The target was a helix-turn-helix domain-containing protein from an unclassified Actinoplanes, and the starting design was a 79-residue minibinder. All structures and effects described here were computed, and no binding was measured.

Target: MSDTTDRSGVDEILTLDEVAKILKIPIGTLRKWRSNSEGPKGFRVGKYVRYRRSAVEQFVSERESKENDL

Starting design: SPGEVSPEILALIKENVKDPEPRSEIISMVKDYLDKYSPKILYKAAKKALEKVKKAGIKDDVKFVDKFQKEFEKELAKQ

The binder sat mainly on its second and fourth helices, presenting acidic side chains to a largely basic surface. Its Glu25 and Asp66 formed salt bridges with target Arg31, while its Asp19 and Asp61 paired with target Lys47. Binder Asp32 rested against target Pro26 and hydrogen-bonded to the backbone of target Ile27. Each candidate was made from the baseline, the best design up to that point.

## Candidate 1

With glutamate 25 changed to arginine and glutamine 69 to tyrosine, the predicted better binder was the baseline, by a wide margin. Binder Glu25 had paired with target Arg31 and packed against Leu16 and Ile27, while binder Gln69 had hydrogen-bonded to the target's Gly28 backbone. The variant could not be placed reliably. Repulsion between arginines may have contributed.

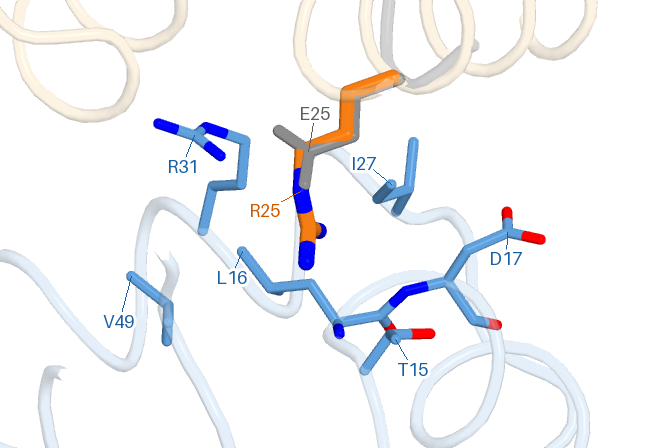
Glutamate 25 to arginine, overlaid on the earlier pose near target Leu16, Ile27 and Arg31, with the old side chain gray, the new one orange and target residues blue. Dashes in these pictures mark polar contacts in a single prediction; the text counts only contacts that most of the models share.

## Candidate 2

By prediction, glutamate 21 to leucine with glutamate 25 to tyrosine severely impaired recognition. The glutamates had formed salt bridges with target Arg50 and Arg31, respectively. Neutral replacements could not supply that pairing, which may explain why no dependable pose emerged.

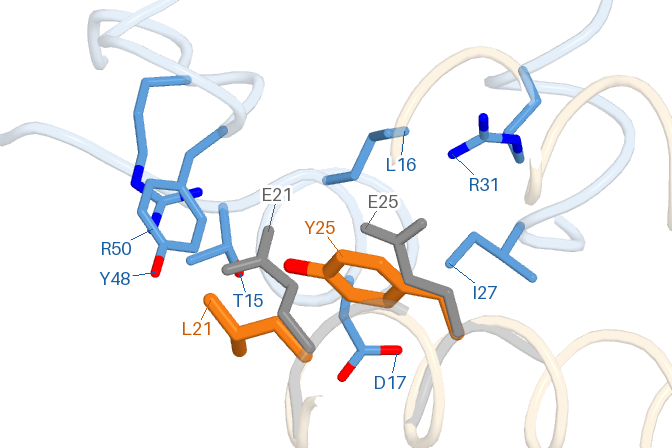
Glutamate 21 to leucine and glutamate 25 to tyrosine, overlaid on the earlier pose near target Arg31, Tyr48 and Arg50.

## Candidate 3

For methionine 29 to phenylalanine, computed affinity fell far below the baseline's. The methionine had only grazed target Ile27 and Arg31, yet this substitution alone left the binding mode uncertain. Perhaps a rigid ring did not fit where a flexible chain had.

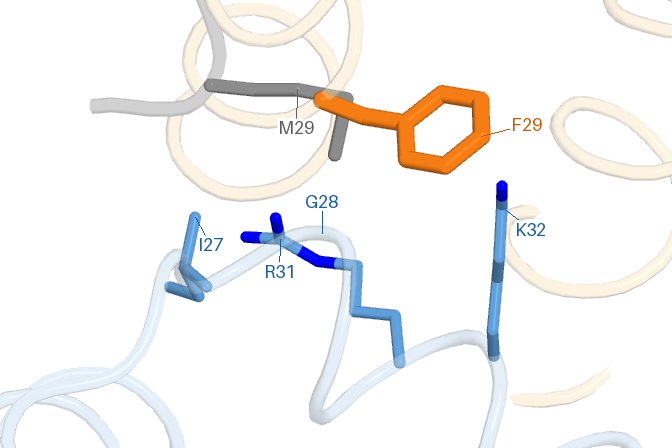
Methionine 29 to phenylalanine, beside target Ile27 and Arg31.

## Candidate 4

Glutamate 25 to glycine with glutamate 73 to arginine left a much weaker predicted binder, with no convincing pose. Glycine removed the side chain that had reached target Leu16, Ile27 and Arg31. Arginine put a positive charge where the binder had paired with target Lys32. Either could have been responsible.

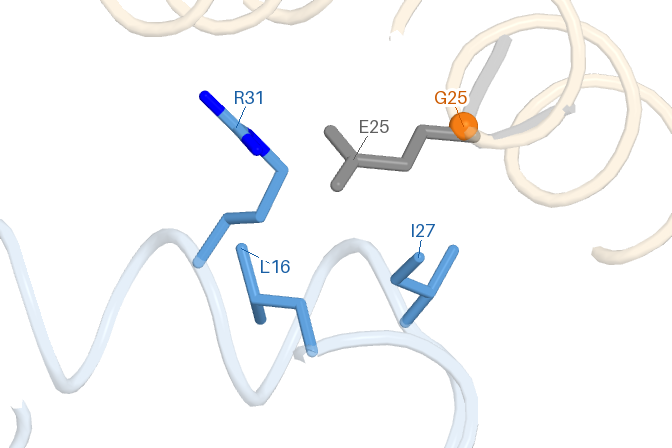
Glutamate 25 to glycine, overlaid on the earlier pose near target Leu16, Ile27 and Arg31.

## Candidate 5

Combining glutamate 21 to methionine with glutamate 25 to aspartate left the baseline far ahead in predicted binding. The variant's position was unresolved. Aspartate kept the charge but may have been too short to serve target Ile27 and Arg31, while methionine could not replace the salt bridge to target Arg50.

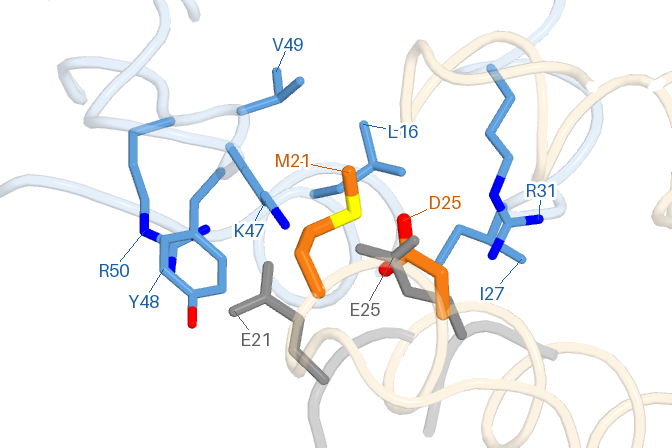
Glutamate 21 to methionine and glutamate 25 to aspartate, with target Ile27, Arg31, Tyr48 and Arg50.

## Candidate 6

Glutamine 69 to aspartate with glutamate 73 to tryptophan was predicted to damage recognition badly, and gave no trustworthy complex. Both original residues had contacted target Lys32. Aspartate lacks the amide that probably donated a hydrogen bond to the target's Gly28 backbone, and tryptophan cannot form a salt bridge.

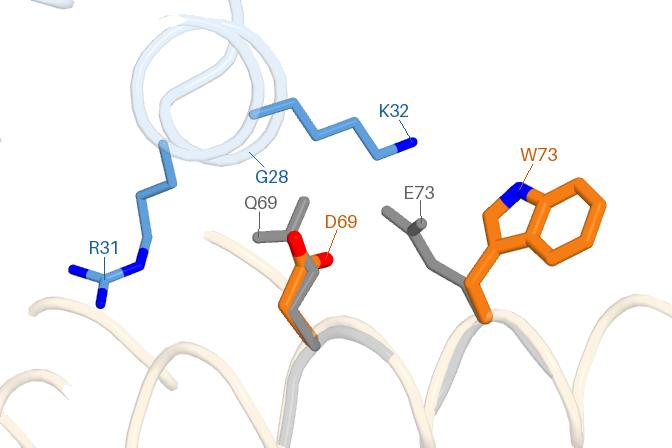
Glutamine 69 to aspartate and glutamate 73 to tryptophan, overlaid on the earlier pose near target Gly28 and Lys32.

## Candidate 7

After glutamate 25 to glycine and glutamate 73 to alanine, modelled affinity was greatly diminished and the pose uncertain. Alanine introduced no positive charge, so repulsion from target Lys32 was not needed for such a loss. Removing the partners of target Arg31 and Lys32 may have sufficed, although the glycine's own effect remained unseparated.

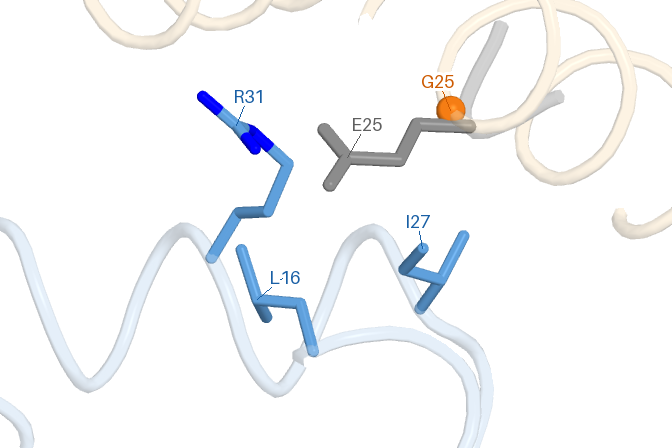
Glutamate 25 to glycine, overlaid on the earlier pose beside target Leu16, Ile27 and Arg31.

## Candidate 8

Serine 24 to arginine left the predicted binding about the same. The serine had made no persistent contact, whereas the arginine paired with target Asp17. However, binder Glu25 stopped packing against target Leu16, possibly offsetting the gain. The substitution was not kept.

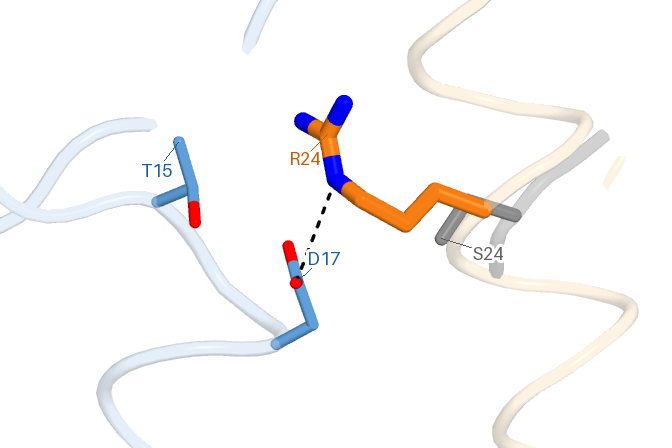
Serine 24 to arginine, near target Thr15 and Asp17.

## Candidate 9

Between the baseline and a variant carrying glutamate 25 to arginine and methionine 29 to tyrosine, the prediction strongly preferred the baseline. No reliable arrangement was found. A reversed charge and a bulky ring both fell near target Ile27 and Arg31, and either might have disrupted that patch.

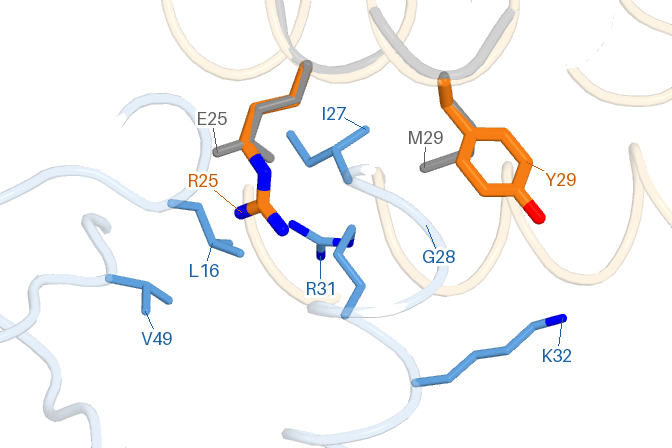
Glutamate 25 to arginine and methionine 29 to tyrosine, overlaid on the earlier pose near target Ile27 and Arg31.

## Candidate 10

In the model, glutamine 69 to threonine sharply impaired recognition and left the pose in doubt. The glutamine had packed against target Gly28 and Lys32 and hydrogen-bonded to the former's backbone. Threonine is also polar, but probably lacked the reach. This substitution isolated the position's importance.

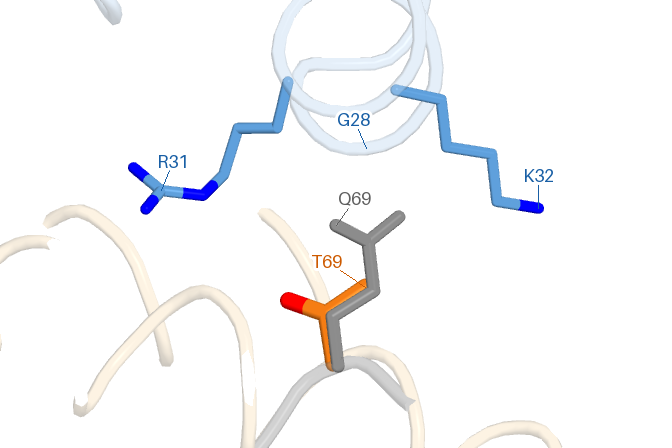
Glutamine 69 to threonine, with target Gly28, Arg31 and Lys32.

## Candidate 11

With serine 28 to glycine and methionine 29 to leucine, predicted affinity improved. The glycine gave up serine's hydrogen bond to target Asp17 and only brushed Ile27, but the leucine packed against target Ile27 and Arg31. Binder Asp32 gained a hydrogen bond to the target's Gly28 backbone, while binder Glu25 lost its packing against target Leu16. The helix may have seated more snugly, though neither substitution could be credited alone. Both entered the baseline.

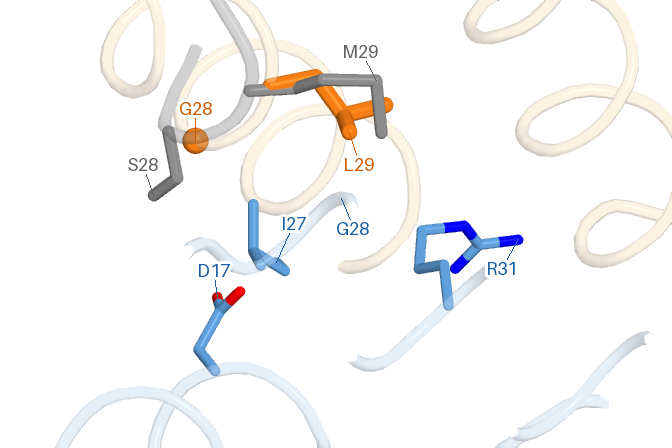
Serine 28 to glycine and methionine 29 to leucine, with target Asp17, Ile27, Gly28 and Arg31.

## Candidate 12

Leucine 29 to isoleucine with glutamate 73 to glutamine produced a far weaker predicted binder that could not be positioned with confidence. Isoleucine branches nearer the backbone, possibly spoiling leucine's fit against target Ile27 and Arg31. Glutamine kept glutamate's shape but lost the charge that had paired with target Lys32.

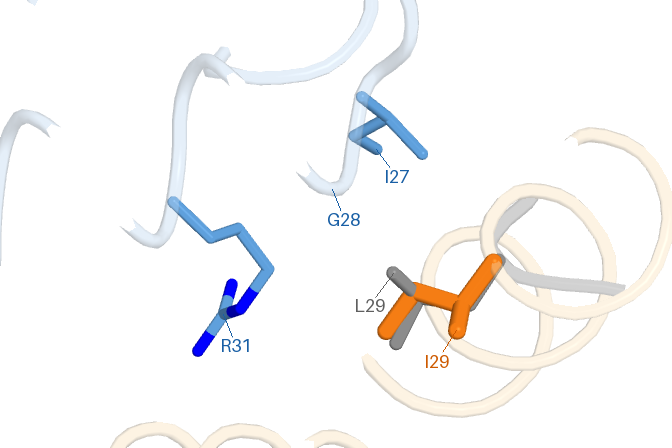
Leucine 29 to isoleucine, beside target Ile27, Gly28 and Arg31.

## Candidate 13

Given aspartate 60 to glutamate and aspartate 61 to proline, the better predicted binder was the variant. Binder Glu60 preserved the salt bridge to target Arg44, while Pro61 exchanged a salt bridge with target Lys47 for packing against Lys47 and Tyr48. Binder Asp19 also left Lys47, instead packing against and hydrogen-bonding to Tyr48, and binder Val62 lost contact with target Arg44. Proline may have suited the start of the fourth helix, but its contribution was not isolated. Both substitutions were carried forward.

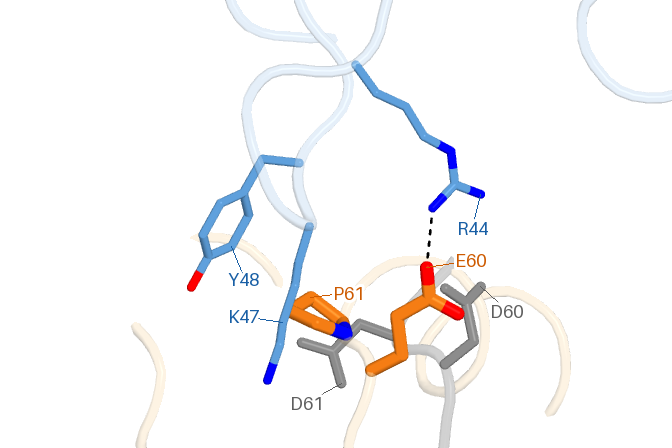
Aspartate 60 to glutamate and aspartate 61 to proline, with target Arg44, Lys47 and Tyr48.

## Candidate 14

Valine 62 to glutamate was predicted to enhance recognition. The residue kept its backbone hydrogen bond to target Arg31 and its packing against Val49, while adding salt bridges to target Arg34 and Arg44 and packing against Arg34. A long acidic side chain apparently suited this basic patch, and the variant became the baseline.

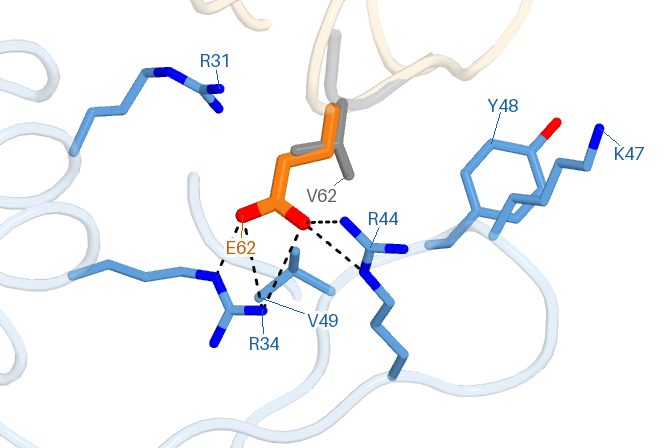
Valine 62 to glutamate, among target Arg31, Arg34, Arg44 and Val49.

## Candidate 15

For glutamate 62 to aspartate with glutamine 69 to aspartate, computed affinity dropped steeply. Binder Asp62 retained the salt bridges and added another with target Arg31, but no longer packed against Arg34. Binder Asp69 paired with target Lys32 while losing its packing there and the hydrogen bond to the target's Gly28 backbone. Given the threonine result, position 69 was a plausible cause; extra salt bridges did not compensate.

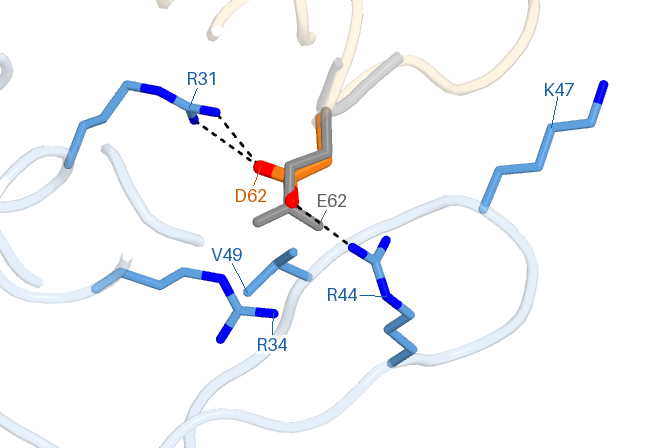
Glutamate 62 to aspartate, with target Arg31, Arg34, Arg44 and Val49.

## Candidate 16

Aspartate 19 to threonine with glutamate 62 to phenylalanine made the binder much weaker in prediction. Binder Thr19 lost the hydrogen bond to target Tyr48 and scarcely reached it. Binder Phe62 packed against target Leu16, Arg31, Arg34 and Val49 but forfeited the salt bridges. Broader packing apparently could not cover the combined polar losses.

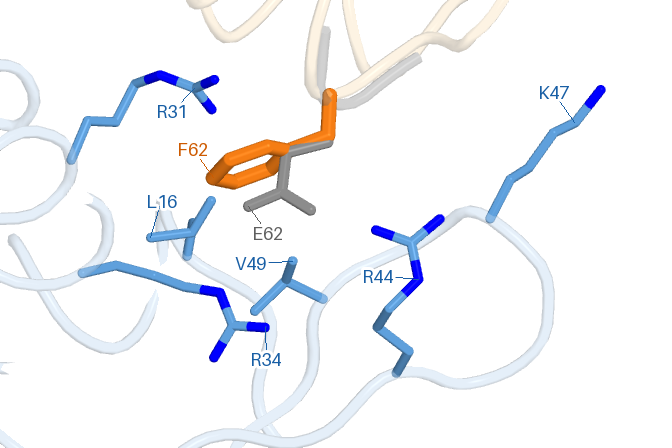
Glutamate 62 to phenylalanine, among target Leu16, Arg31, Arg34, Arg44 and Val49.

## The final design and the target's preferences

Candidate 14 was the best overall, with a confidently modelled interface and far better predicted binding than the start. It carried Gly28, Leu29, Glu60, Pro61 and Glu62.

Final design: SPGEVSPEILALIKENVKDPEPRSEIIGLVKDYLDKYSPKILYKAAKKALEKVKKAGIKEPEKFVDKFQKEFEKELAKQ

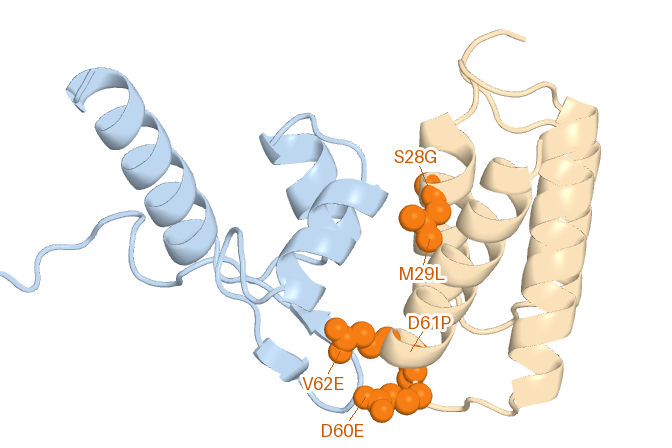
The final complex, with the target pale blue, the binder pale orange and side chains differing from the start as orange spheres.

The predictions favored acidic binder residues facing the target's basic ones: Glu21 with target Arg50, Glu25 and Asp66 with Arg31, Glu60 with Arg44, Glu62 with Arg34 and Arg44, and Glu73 with Lys32. Of these, only Glu62 was tested alone. They also favored a close fit around target Ile27 and Gly28, with leucine at binder position 29 beside glycine at 28, and backbone hydrogen bonds from binder Asp32 and Gln69. Binder Pro61 and Asp19 suited target Tyr48.

The models argued against aromatic rings at binder position 29 and against shortening Gln69. Every candidate that replaced Glu21, Glu25 or Glu73 also fared badly, although always with a second substitution. An added salt bridge was no guarantee of better predicted binding, particularly when it cost packing or a backbone hydrogen bond.